Q: What surface does this 83-residue minibinder cover on its target, a DUF3617 domain-containing protein from Nitrosomonadales?

Target: MLAIVKYFFVISLHAYSLAALASDCPIEGTWKSDARKTVASLKSSKMNIPDDVKIDDLFGKQVLKLDCKSLTSIHENTVKKLKFKTVVINGNNVAVTFFEAKYGQNGTNTFTLENDKKCVSINHVETNFKEYYCR

Starting binder: MKYVKNLFFFNSFGVNLLLAKVFLKEAKERKKAIEENGEGEDAEEEKKELEKEIKVLEVLADAKDLGEVEEVLAEAIAEEAAE

Predicted starting complex, target first:
């Protein structure tokens, strides 16, 4: 009886430590493109979208698998993986930089947790709209 | 490259496709305005740059997946670096 209780206590402590470690990366998870929220953001932007572009059809298929080390992007049959160069966590904002050596491209993104952490947004600053991914 | 520099590998397929279509229309409208009203060496140089960007944007606007977007952008970056 006592040995079983002691063993159970050790297992409980390890489970608690793993849960605490998981909470250190606020953007960790699998997030699916939210077409409705993204389209609403586009419609509130000042972007001059041509009338023949069906914006309702452009979003909703992309999946992001995020942690604080990398991004995996999945769109239909295409998978792209990218490692972060730098990561800065400030509350609900996670700013990352990328370098894709294969193509020599630098980039930055800021992920913002929204909707009680059920969504992340990517702010597209040059075009002033937010792209939404939810879980 | 005024338009193409706002497209990059880390955008989603939907964002890149949207921006390619928006920028293609803007670039064509700007080129037409230069053809109708532009004069001098600066106008001709801007028109030549717009023509290069329009070629890239037309291919991107017809892209079918994220891999095709990556290939087109990689070719455009390499071509610019060689010039």

A: It covers a face of strands, with neighbouring helices and loops. The binder's first loop lies against target L82, F98 and E100, its second helix meets target L42, M47, I49 and L58, and its fourth helix reaches target K80 and Y103. All structures and binding outcomes here are computed predictions, not measurements.

Q: Each round edits the parent, the best binder so far. What's F13H+E70Y likely to do to binding?

A: Likely nothing, so the parent stays. Binder H13 keeps the contact with target H75 and adds a backbone hydrogen bond to target Q62. Binder Y70 gives up a salt bridge to target K80 but lies against K80 and Y103, which may compensate.

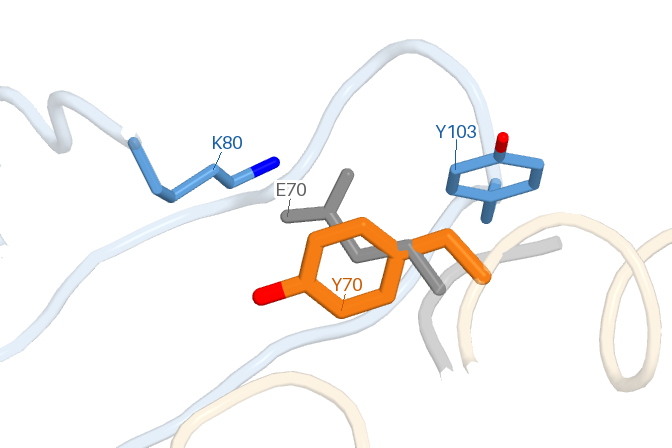
E70Y beside target K80 and Y103, with the old side chain gray, the new one orange and target residues blue. The close-ups each come from a single predicted structure, whose polar contacts are dashed; a bond that most other predictions lack is treated as absent in the text.

Q: Should L17I+L19G be considered a predicted gain in binding?

A: No, it looks neutral and is not kept. Binder I17 still touches target L58. Glycine at 19 gives up target M47 and T127, suggesting that leucine's packing there is dispensable in this parent.

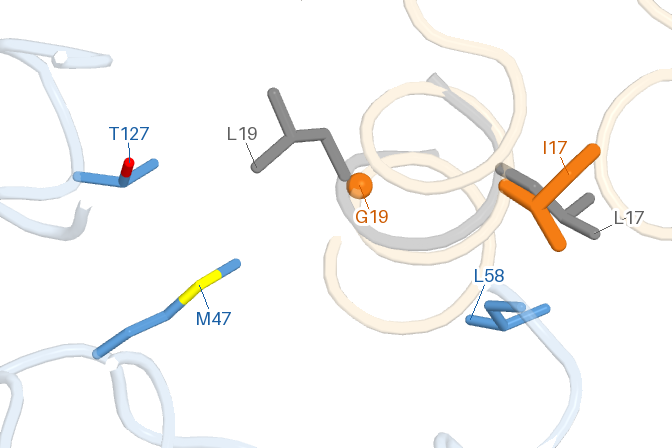
L17I and L19G with target M47, L58 and T127.

Q: Which way does F8Y+F10M+L18Q shift predicted affinity?

A: Sharply downward, so it is dropped. The pose shifts: binder M10 leaves target L82, F98 and E100 for H124, and binder Q18 retains only L58 from its hydrophobic patch. Binder Y8 reaches target E100 and Y103, but disturbing both greasy anchors probably outweighs that.

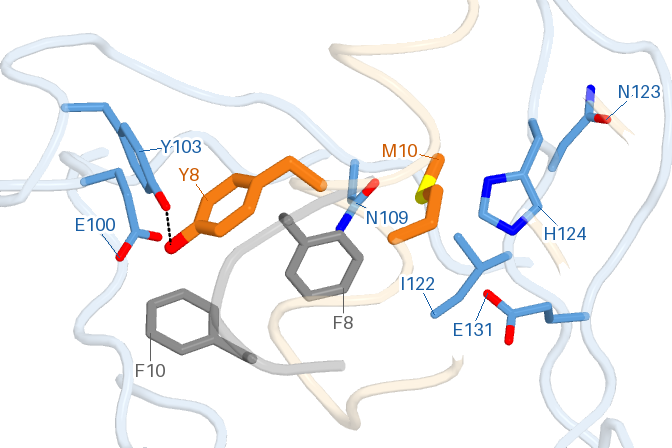
F10M and F8Y near target E100, Y103 and H124, with the old binder laid onto the new pose.

Q: What's F9G+N11K likely to do to binding?

A: Likely enhance it, and this becomes the parent. Binder position 9 sheds its packing on target Y103 and Q105, and its backbone hydrogen bond moves from target K80 to E100. Where asparagine grazed target H124, binder K11 rests on it and forms a salt bridge with target E126. Binder F10 gains target L64, L71 and S73. Glycine's flexibility may let the loop settle, though neither edit is tested alone.

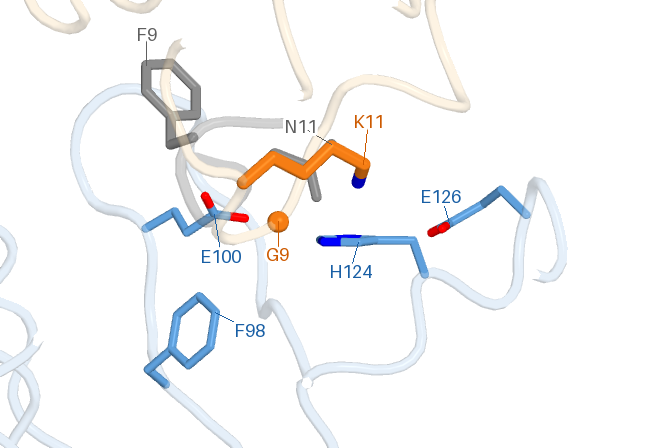
F9G and N11K with target F98, E100, H124 and E126, with the old binder laid onto the new pose.

Q: Should F8G+L18I+L73F count as a predicted gain?

A: No, it is expected to lose heavily and is discarded. Binder position 8 loses its hold on target Y103, while F73 keeps its own. Binder I18 retains target L42, I49 and L58 and adds F59. Removing the ring at 8, next to another glycine, may leave the loop too loose.

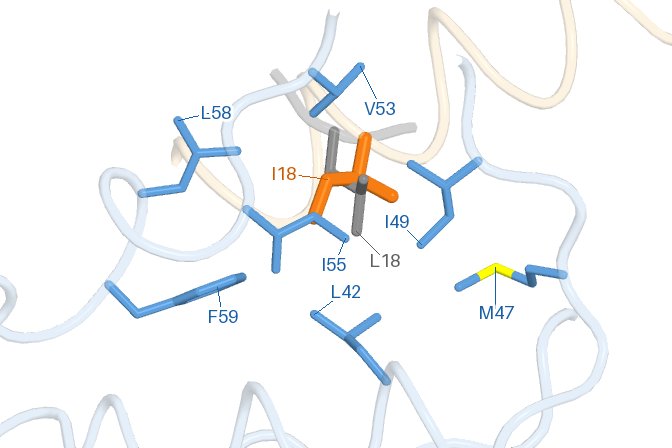
L18I among target L42, I49, L58 and F59.

Q: In which direction does F13L+L19E move affinity?

A: Neither; affinity is likely unchanged, and the parent stands. Binder L13 only brushes target H75, where phenylalanine packed. Binder E19 leaves target M47 and hydrogen-bonds to T127, but the like charge of target E126 nearby may offset that bond.

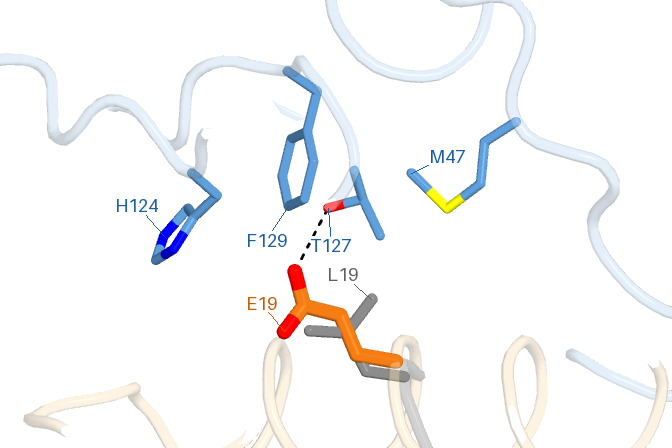
L19E with target M47, H124, T127 and F129.

Q: What's F10Y+L66T+A74M likely to do?

A: Likely diminish binding, so it is set aside. Binder Y10 hydrogen-bonds to target Q62 but loses L64, S73 and the backbone bond to N109; its hydroxyl may suit this largely nonpolar pocket poorly. The bridge from binder K11 to target E126 also goes. Binder T66 makes no lasting contact, and M74 moves from target Y103 to K102.

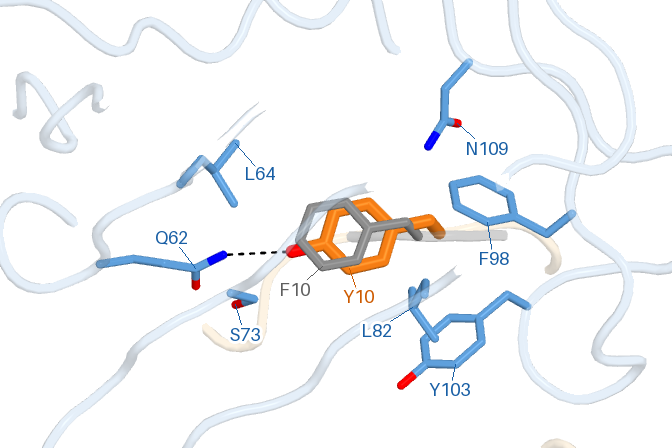
F10Y with target Q62, L64, L82, F98 and N109.

Q: Is L19G+E70A predicted to gain binding?

A: No, it likely loses binding and is not kept. Binder G19 again gives up target M47 and T127, and A70 cannot form glutamate's salt bridges to target K80 and K102. Since L19G was tolerated earlier, the lost charge is the likelier cause, although the parent has changed.

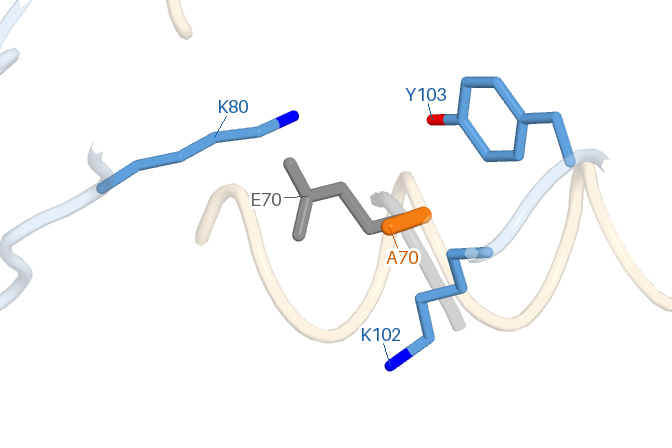
E70A with target K80, K102 and Y103.

Q: Predict how G14P+V15T+L19Q shifts affinity.

A: Upward; affinity likely rises, making this the new parent. Binder P14 presses against target L58, F59 and H75, where glycine made little contact, and proline can suit the start of a helix. Binder T15 keeps target H124 and F129 and hydrogen-bonds to E131. Binder Q19 trades target M47 for a hydrogen bond to T127, without adding negative charge. Each could contribute.

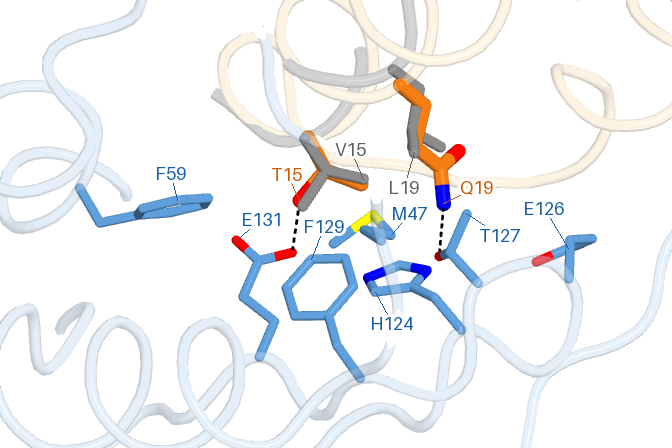
V15T and L19Q with target H124, T127, F129 and E131.

Q: What's F8Y+Q19N+E70Y likely to do to binding?

A: Likely diminish it greatly, so the parent stays. Binder Y8 slips from target Y103 to Q105, the shorter N19 loses the bond to target T127, and Y70 forfeits the bridges to target K80 and K102. E70Y was tolerated in an earlier combination, so it cannot simply take the blame.

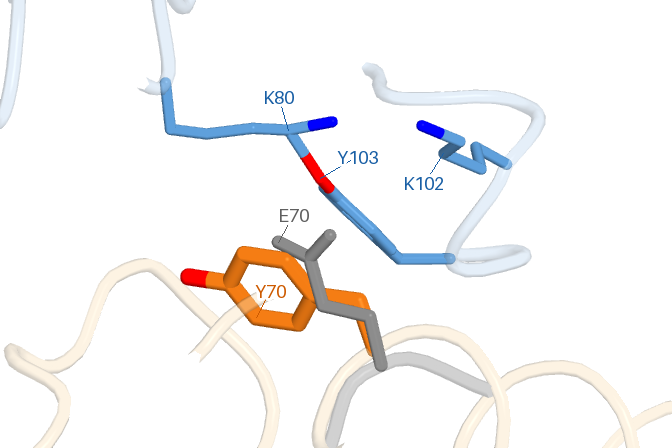
E70Y with target K80, K102 and Y103.

Q: Should F8L+L60I+E71D be considered a predicted gain?

A: No, binding looks neutral, and nothing is carried forward. Binder L8 takes over phenylalanine's contact with target Y103, and position 60 stays off the interface. Binder D71 makes a new salt bridge to target K102, without evident net benefit.

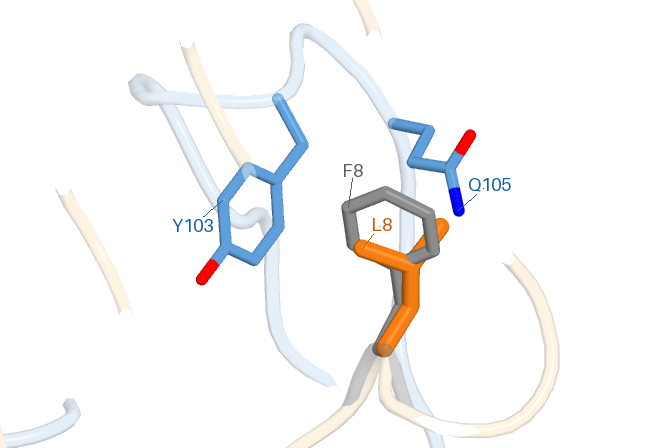
F8L with target Y103 and Q105.

Q: Which way does F8E+G9A+L17V shift affinity?

A: Downward; affinity likely drops steeply, and the variant is dropped. Binder E8 loses target Y103, A9 loses the backbone bond to target E100, and F10 loses its bond to target N109. Binder V17 sits closer against target L58, apparently too little to make up for an unseated loop.

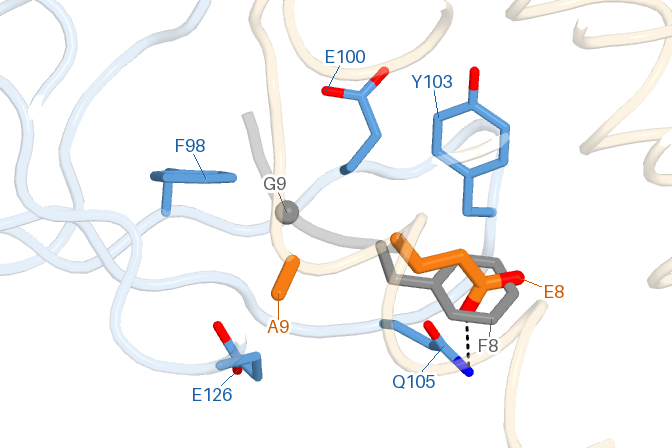
F8E and G9A with target F98, E100, Y103 and Q105.

Q: What's F8L+G67N likely to do?

A: Likely nothing, leaving the parent in place. Binder L8 again rests on target Y103, suggesting that position needs hydrophobic bulk more than a ring. Binder N67 only skims target T78, as glycine did.

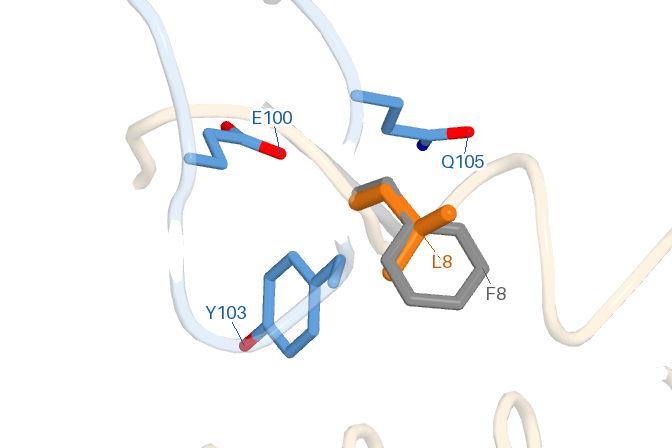
F8L with target E100, Y103 and Q105.

Q: Is F10W+F13Q+E70K expected to gain binding?

A: No, a large loss is predicted, so it is discarded. Binder W10 stays in the pocket but loses target K80 and the bond to N109. Binder Q13 swaps packing on target H75 for a hydrogen bond. Binder K70 loses contact altogether, plausibly repelled by target K80 and K102.

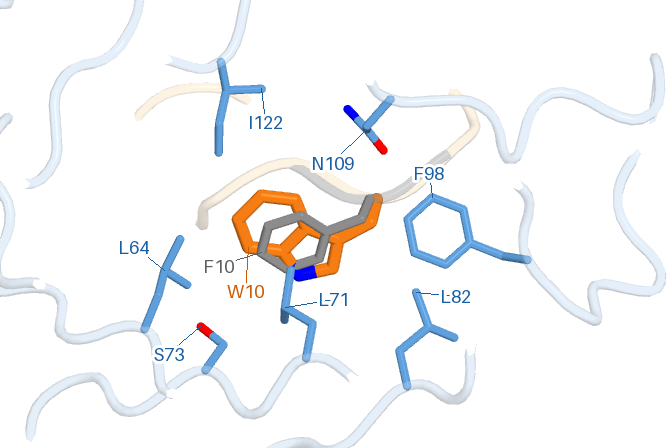
F10W among target L64, L71, L82, F98 and I122.

Q: Predict the direction in which K11R+L18K+L66I shifts affinity.

A: Far downward in the prediction, and it is not kept. No reliable binding pose emerges, so the new contacts are unknown. In the parent, binder K11 pairs with target E126, L66 touches target K80, and L18 nestles among target L42, I49, L58, F59 and F129. Putting a charge in that greasy patch is the likeliest problem.

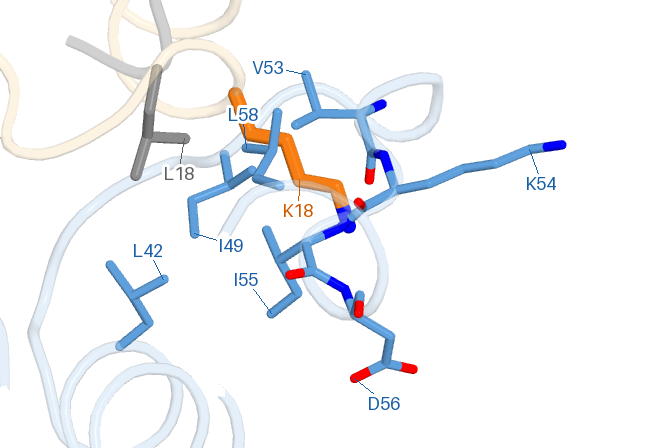
L18K near target L42, I49 and L58, with the variant laid onto the earlier design's pose.

Q: What's Q19K+F23K likely to do to binding?

A: Likely diminish it, so the parent stands. Both binder positions let go of target T127. Binder K19 turns to target H124 and E126, while K11 finds new partners in target Q62, L71 and S73. The lysines may compete for the same site and disturb the loop.

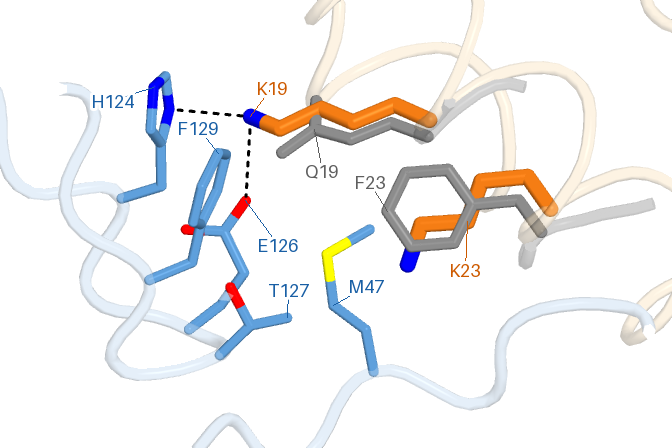
Q19K and F23K with target H124, E126 and T127.

Q: Should G9F+L66S count as a predicted gain?

A: No, it likely loses binding and is set aside. Restoring phenylalanine at binder position 9 removes the backbone bond to target E100, as alanine did, which supports a role for glycine. Binder S66 also loses target K80, so the cost may be shared.

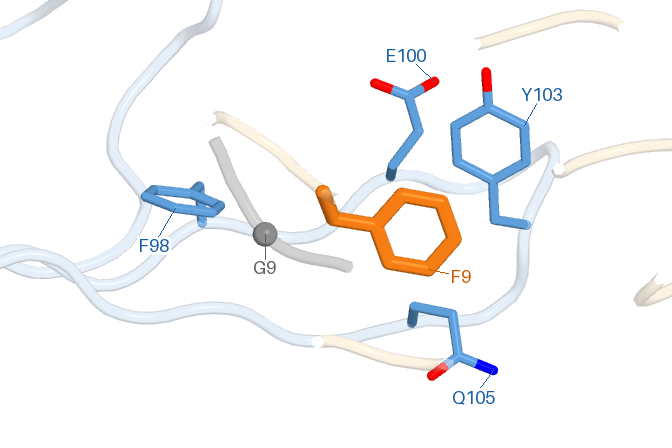
G9F with target F98, E100, Y103 and Q105.

Q: Which design comes out best?

A: The one carrying F9G+N11K and G14P+V15T+L19Q. It is predicted to bind better than the start, with a confidently modelled interface.

Final binder: MKYVKNLFGFKSFPTNLLQAKVFLKEAKERKKAIEENGEGEDAEEEKKELEKEIKVLEVLADAKDLGEVEEVLAEAIAEEAAE

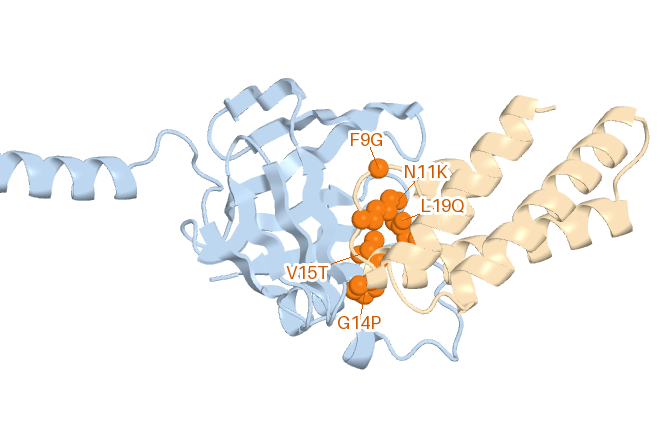
The final complex, with the target pale blue, the binder pale orange and side chains that differ from the start as orange spheres.

Q: What does this target want from a binder?

A: The predictions favor two hydrophobic anchors: binder F10 in the pocket of target L64, L71, L82 and F98, and binder L18 against target L42, I49 and L58. Around them, they favor phenylalanine or leucine at 8 for target Y103, glycine at 9 for the backbone bond to target E100, and proline at 14 against target L58, F59 and H75. The preferred polar pairings are binder K11 with target E126, binder T15 with target E131, binder Q19 with target T127, and binder E70 with target K80 and K102.

Binder positions 13 and 17 appear more forgiving. The predictions argue against replacing either anchor, especially with a polar or charged residue at 18, and against glycine or polar groups at 8, a side chain at 9, or lysine at 19, 23 or 70. Because the edits came in groups, these preferences remain inferences.